# Side-chain preferences of a minibinder against a cupin domain

The target was a cupin type-2 domain-containing protein, with the sequence: MIIDFDKIAEEHIEGFKGGEGKLDVRAFVDDKARIMYSTLRPGACSGKHQHVGSFEAMYVISGELTVYYDDKTEIARVGQLHYCPEGHFHWFENRTDHDVIYLAIVPTLR

The starting design was an 87-residue minibinder: GEPAYAFLNDEQRVRVLRRVHPQAREELAALEAELGDRGGKELRYWRREMREFDEAYDDLERKVAGGEPFSEAFFRRVFKAARVFLQ

Here is the predicted structure of the unmutated complex.
């Protein structure tokens, strides 16, 4: 199957997972995965969270994503992927004045 | 545009929600343990979202138990309540 994000409604999220600012998401959901085309607006961040029964891969399409992963701060750039294994904590932030665009995939482990 | 769950039938939608609901409770419990008294705003956000999802989820299980049909408006409400736990 082909997922065409242009046909999926954009969800406008303020303070994603207890963070700050705006995240816009086009999401596909089934019983195997959540697949999201996401735009993190300038200065926005997620709240800290853990993945239970899943993991997350975040592939950067545009911009620079600051990632807080367990006790580390890292920057994912275009063409790079942040991987958060099950049971790990992470949150992320757009520290720039431009949109950060990424593809997020959250496969179901159980 | 189409909602995130547009390609699922009713049984698949119920199955997704039944999987996510207990995981959402575990995620909140893990966050409570991690943040403790320092959680403040973040925990208030998650507790509010979890309360809303709990209420919608209870309605889902009542409809399942009663054999009631599901409308698109009903699923829109439940999936909206679940959205932060769906990413």
């Amino acid at each position: 199957m082909i997922i065409d994000f242009d046909k999926i409604a954009e969800e406008h999220i303020e303070g994603f997972k207890g963070g700050e600012g705006k995240l816009d998401v086009r999401a596909f959901v089934d019983d195997k995965a959540r697949i999201m085309y996401s735009t993190l607006r300038p200065g926005a961040c997620s709240g800290k969270h853990q993945h239970v029964g899943s993991f997350e891969a975040m592939y950067v399409i545009s911009g620079e994503l600051t990632v807080y992963y367990d006790d580390k701060t890292e920057i994912a750039r275009v063409g790079q992927l942040h991987y958060c294994p099950e049971g790990h904590f992470h949150w992320f932030e757009n520290r720039t004045d431009h949109d950060v665009i990424y593809l997020a995939i959250v496969p179901t482990l159980r | 545009g189409e909602p995130a769950y547009a390609f699922l039938n009713d049984e698949q939608r119920v199955r997704v929600l039944r999987r996510v609901h207990p995981q959402a409770r575990e995620e909140l419990a893990a966050l409570e343990a991690e943040l403790g008294d320092r959680g403040g705003k973040e925990l208030r956000y998650w507790r509010r979202e979890m309360r809303e999802f709990d209420e919608a989820y209870d309605d889902l299980e009542r409809k399942v138990a009663g054999g009631e049909p599901f409308s698109e408006a009903f699923f829109r409400r439940v999936f909206k309540a679940a959205r932060v736990f769906l990413q």

The binder's N-terminal loop lay along target K7, A9 and A27 to D30. Helix 1 ran from target D31 past V52 to K48 and F89, helix 2 met the target loop spanning K17 to E20, and helix 3 and the C-terminus reached target K17, R34 and M36.

All structures and outcomes were computed by a model, and none was measured. Each mutant was compared with the current lead, the best design up to that point. Swaps refer to the binder, and target residues are marked as such.

## The C-terminus and the target's loops

Q to S at position 87 ranked level with the starting design, which remained the lead. The terminal glutamine had rested against target M36, whereas serine touched target F16 and made a backbone hydrogen bond to target K17, apparently an even trade.

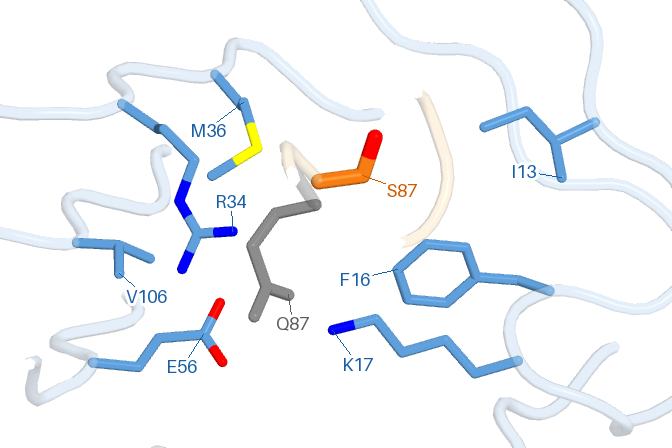
Q to S at position 87, with the old side chain gray, the new one orange, and target residues including F16, K17 and M36 blue. Throughout, dashed lines are the polar contacts of just the one model drawn; some don't hold up in repeat predictions, and the text doesn't count them.

E to D at position 26, in helix 1, also left the ranking unchanged. The shorter acid kept both the charge and the contact with target V52.

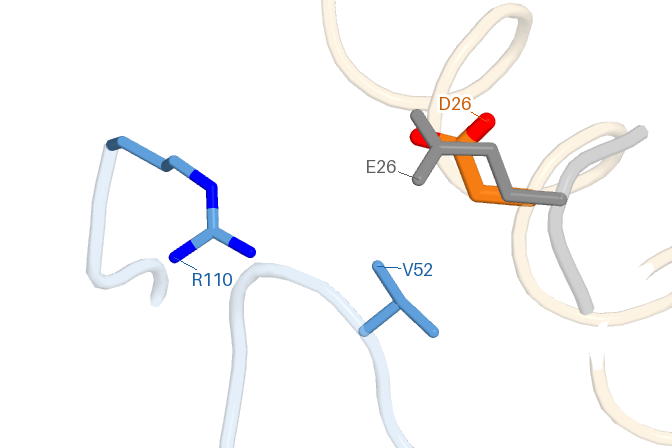
E to D at position 26, beside target V52 and R110.

Combining E to W at position 2 with Y to E at position 45 ranked far lower. In the lead, E2 paired its backbone with target K7 and A9, while Y45 lay against target K17 and G18. The mutant could not be placed reliably, and neither swap could be blamed separately.

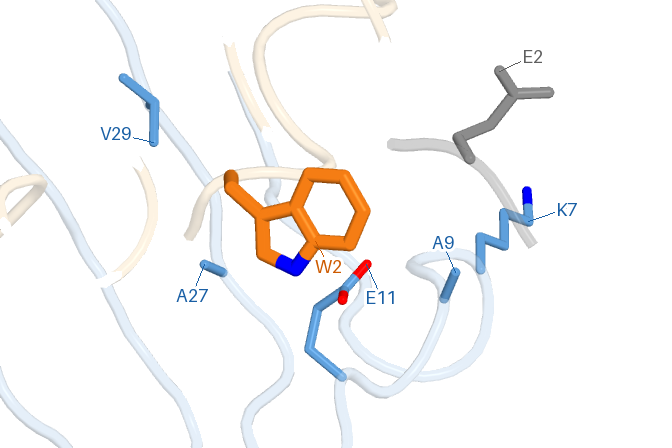
E to W at position 2, overlaid on the earlier pose near target K7 and A9.

Y to H at position 45 came out behind in the prediction. Histidine kept the contact with target G18 and hydrogen-bonded to the backbone of target G15, but lost tyrosine's packing and hydrogen bond at target K17. The smaller ring probably covered this glycine-rich loop less well.

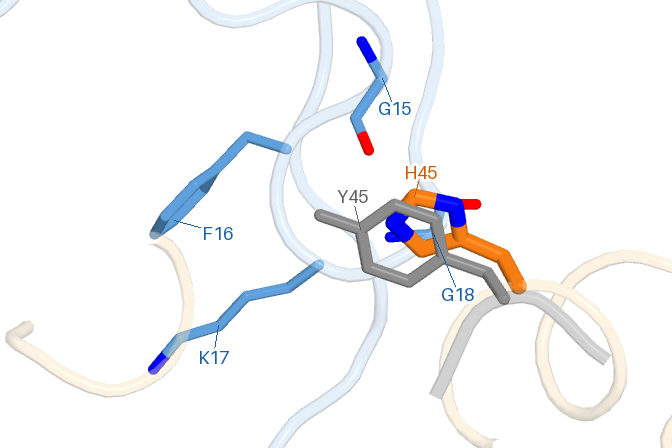
Y to H at position 45, beside target G15, K17 and G18.

A mutant carrying Y to I at position 45 and R to K at position 83 fell far behind, with no dependable pose. R83 had only grazed target E11, so losing the tyrosine was the likelier cause, although the swaps were not separated.

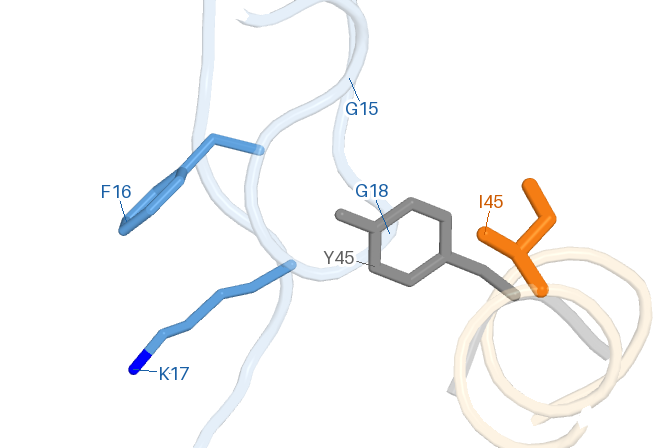
Y to I at position 45, overlaid on the earlier pose near target G15 to G18.

Q to S at position 23 made no appreciable difference. This helix 1 residue exchanged packing against target V52 for a hydrogen bond to its backbone, which may have offset the smaller surface.

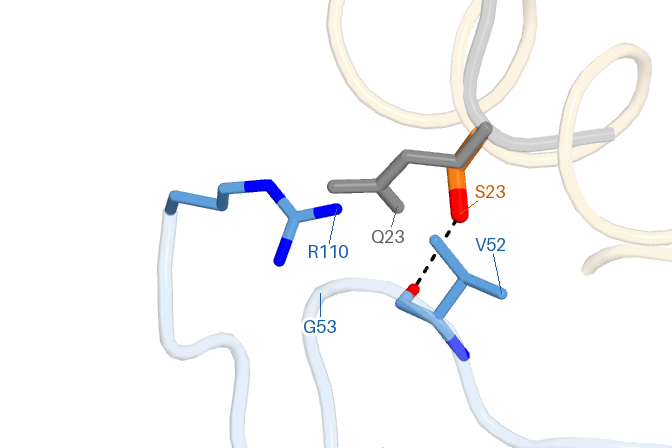
Q to S at position 23, near target V52 and G53.

## The target's strands and the K48 region

F to H at position 7 ranked far higher and became the current lead. Histidine preserved the loop's contact with target F28 and added a hydrogen bond to the backbone of target V29. Its ring can both pack and hydrogen-bond, which plausibly suited this strand better than a purely nonpolar ring.

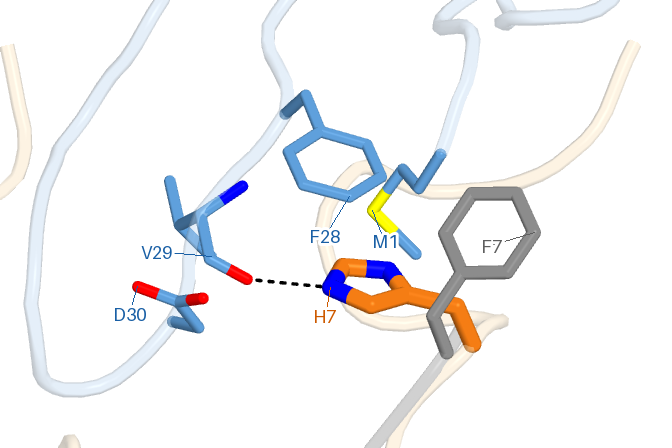
F to H at position 7, beside target F28 and V29.

L to Y at position 31 ranked lower than this new lead. Leucine had scarcely reached target K48 and F89, while tyrosine pressed against both and hydrogen-bonded to the former's backbone. However, binder E27, E34 and E42 each lost a contact, suggesting that the bulky ring displaced its neighbours.

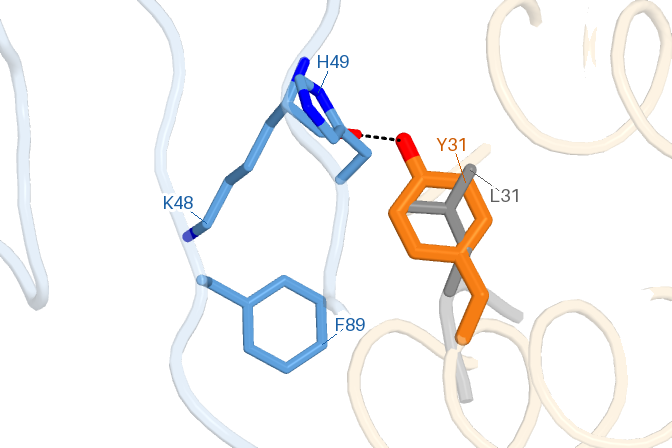
L to Y at position 31, near target K48 and F89.

R to L at position 83 came out ahead and was carried forward. Where arginine had only brushed target E11, leucine settled against target E11 and I13. A compact hydrophobic side chain on helix 3 seemed to suit the isoleucine and the glutamate's aliphatic stem.

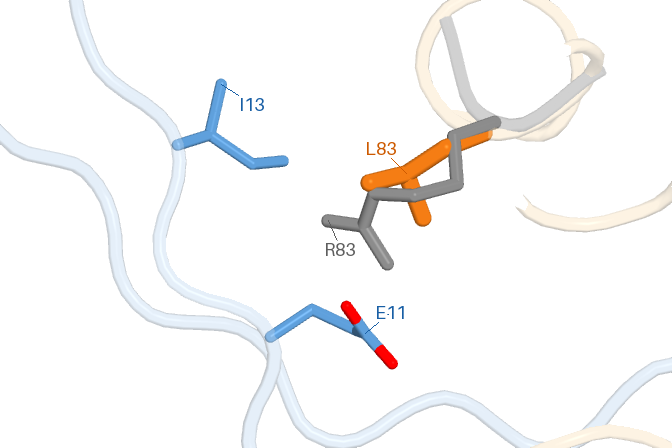
R to L at position 83, beside target E11 and I13.

With E to Q at position 42, the ranking held steady and the lead was retained. The glutamate, on helix 2, was by now only marginally in contact with target G18 and K48. Glutamine hydrogen-bonded to the backbone of target K48, without evident benefit.

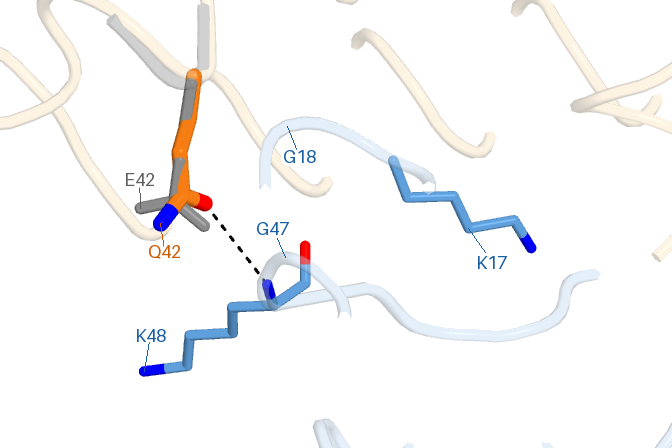
E to Q at position 42, near target G18 and K48.

V to R at position 16 ranked far lower. Valine, on helix 1, had fitted against target D30 and D31. Arginine reached target V29 and the backbone of target D30, but brought its positive charge close to target R34, and binder E27 lost its contacts with target H51 and V52. Repulsion and added bulk were plausible causes.

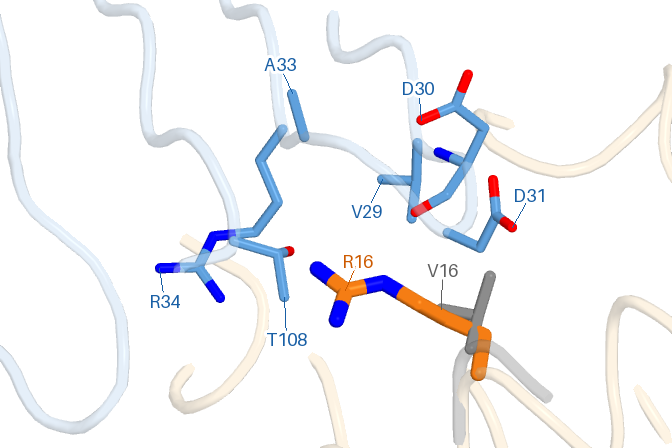
V to R at position 16, among target V29, D30, D31 and R34.

F to I at position 79 came out behind. Phenylalanine had made only glancing contact with target V29, and isoleucine made none consistently. Binder L83 also lost its packing against target E11, so the ring may have helped to position helix 3.

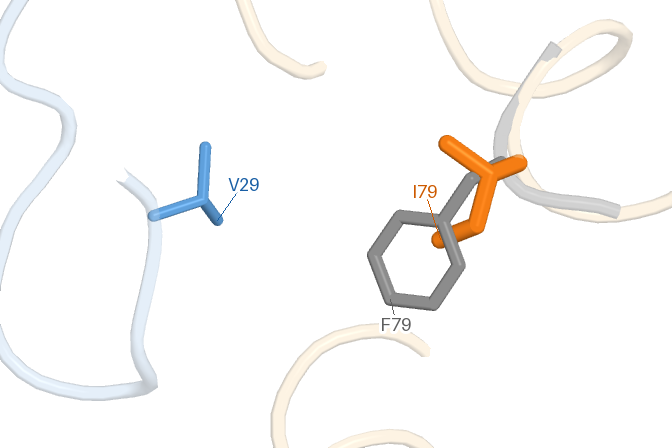
F to I at position 79, near target V29.

Together, E to Q at position 42 and W to M at position 46 ranked higher, and both entered the lead. Glutamine now hydrogen-bonded to the backbones of target K17 and K48 and touched target G47. Methionine stayed against target K17 but gave up tryptophan's hydrogen bond. Since the glutamine alone had been neutral, the gain appeared to require methionine, whose slimmer, flexible chain perhaps let the amide sit closer.

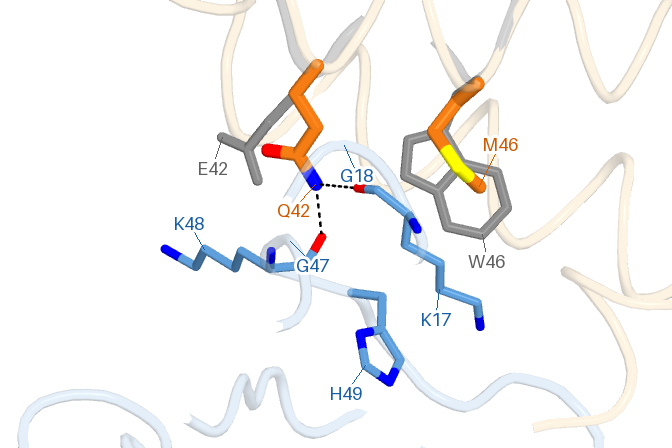
E to Q at position 42 and W to M at position 46, near target K17, G47 and K48.

## Helix 1 and the preceding loop

A to V at position 30 ranked alongside the current lead and was not kept. Valine retained alanine's contact with target Q50 and also reached target F89, so a little extra bulk seemed tolerable here.

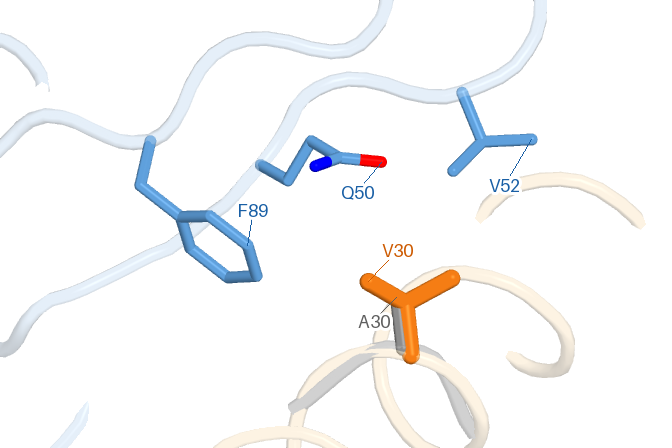
A to V at position 30, beside target Q50 and F89.

R to Q at position 15 was likewise neutral. The salt bridge with target D31 gave way to a faint contact, implying that this charge pair contributed little.

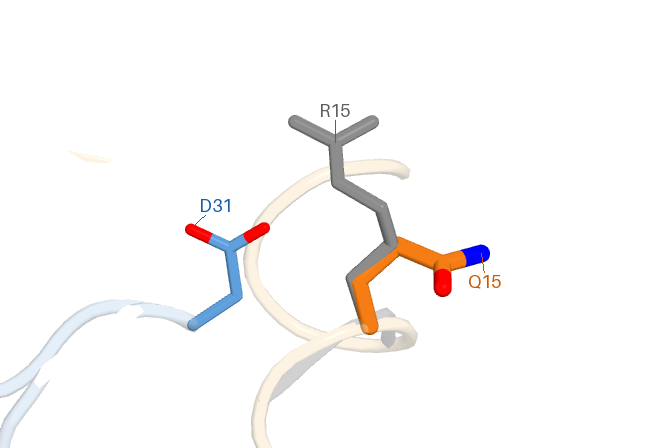
R to Q at position 15, near target D31.

E to L at position 26 did not move the ranking. Leucine stayed against target V52 but could not keep the salt bridge that glutamate had by then formed with target R110. New packing by binder R19 and E27 may have compensated.

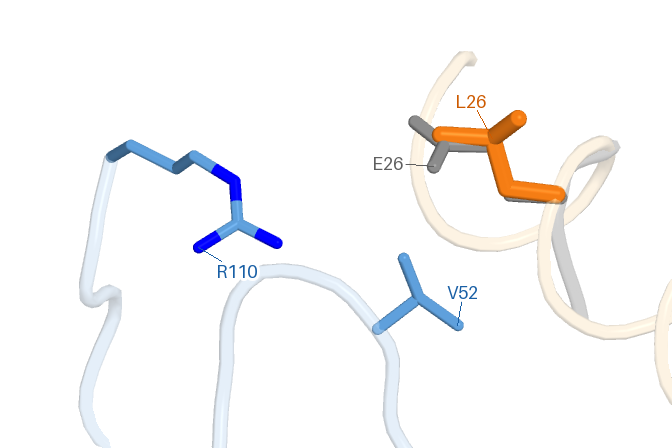
E to L at position 26, beside target V52 and R110.

Pairing E to R at position 26 with L to Y at position 31 put the mutant far behind. Arginine kept the contact with target V52 but lost the bridge to target R110. Tyrosine, unlike the loosely touching leucine, packed against target K48 and H49 and hydrogen-bonded to the backbones of target K17 and K48. Meanwhile, binder K41 lost its salt bridge with target E20, hinting at wider disturbance.

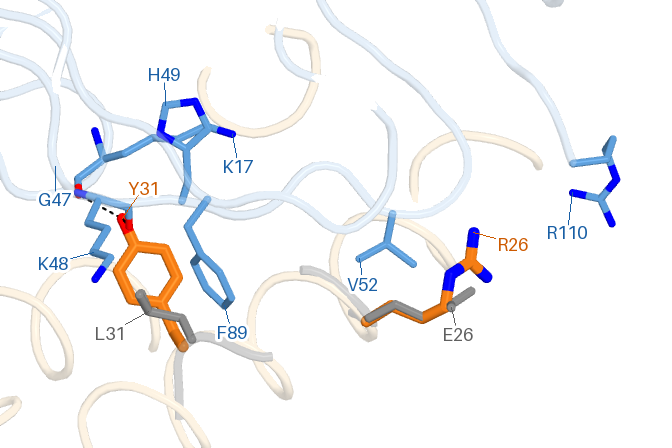
E to R at position 26 and L to Y at position 31, near target K17, K48, V52 and R110.

L to P at position 8 ranked lower. Leucine's contact with target D30 disappeared, along with binder A4's packing against target A27 and V29 and the hydrogen bond from binder H7 to target V29. Proline's constrained backbone probably bent the loop away from the strand.

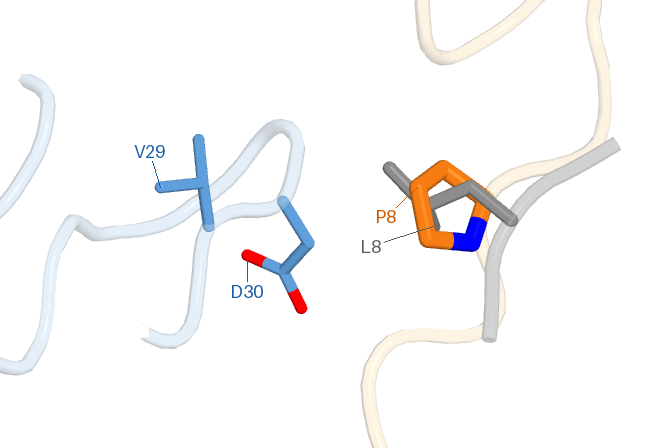
L to P at position 8, near target V29 and D30.

On its own, E to R at position 26 came out level with the lead, which stayed unchanged. Arginine again touched target V52 without bridging to target R110. The double mutant's large drop therefore pointed to the tyrosine at position 31, alone or in combination with the arginine.

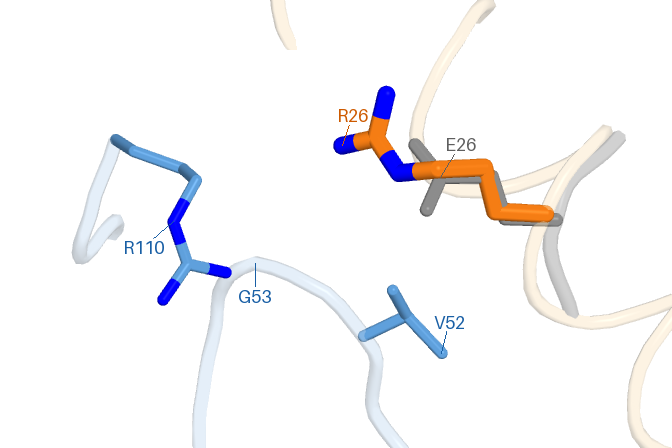
E to R at position 26, beside target V52 and R110.

## The interface as a whole

The best design carried H7, Q42, M46 and L83, and ranked far higher than the start, with a confidently predicted interface. Its sequence was: GEPAYAHLNDEQRVRVLRRVHPQAREELAALEAELGDRGGKQLRYMRREMREFDEAYDDLERKVAGGEPFSEAFFRRVFKAALVFLQ

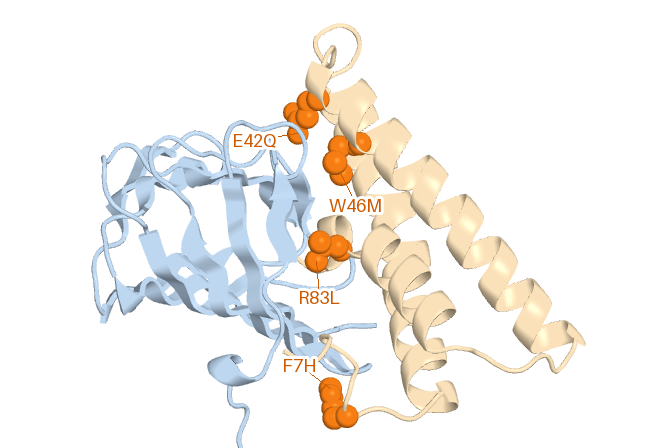
The final complex, with the target pale blue, the binder pale orange, and side chains that differ from the start as orange spheres.

Along the target's strands, the predictions favored a ring able to hydrogen-bond at binder position 7, facing target F28 and V29, and a hydrophobic leucine at 83, facing target E11 and I13. Around target K17, they preferred tyrosine at binder position 45 and glutamine at 42 paired with methionine at 46. Several of these side chains engaged the target's backbone, although an added hydrogen bond alone did not ensure a higher rank.

Binder positions 15, 23, 26, 30 and 87 tolerated the single swaps tried, and the salt bridges from 15 and 26 appeared dispensable. Elsewhere, the predictions favored keeping leucine at 8 and 31, valine at 16 and phenylalanine at 79, and avoiding proline at 8, a long positive side chain beside target R34, and a bulky tyrosine at 31.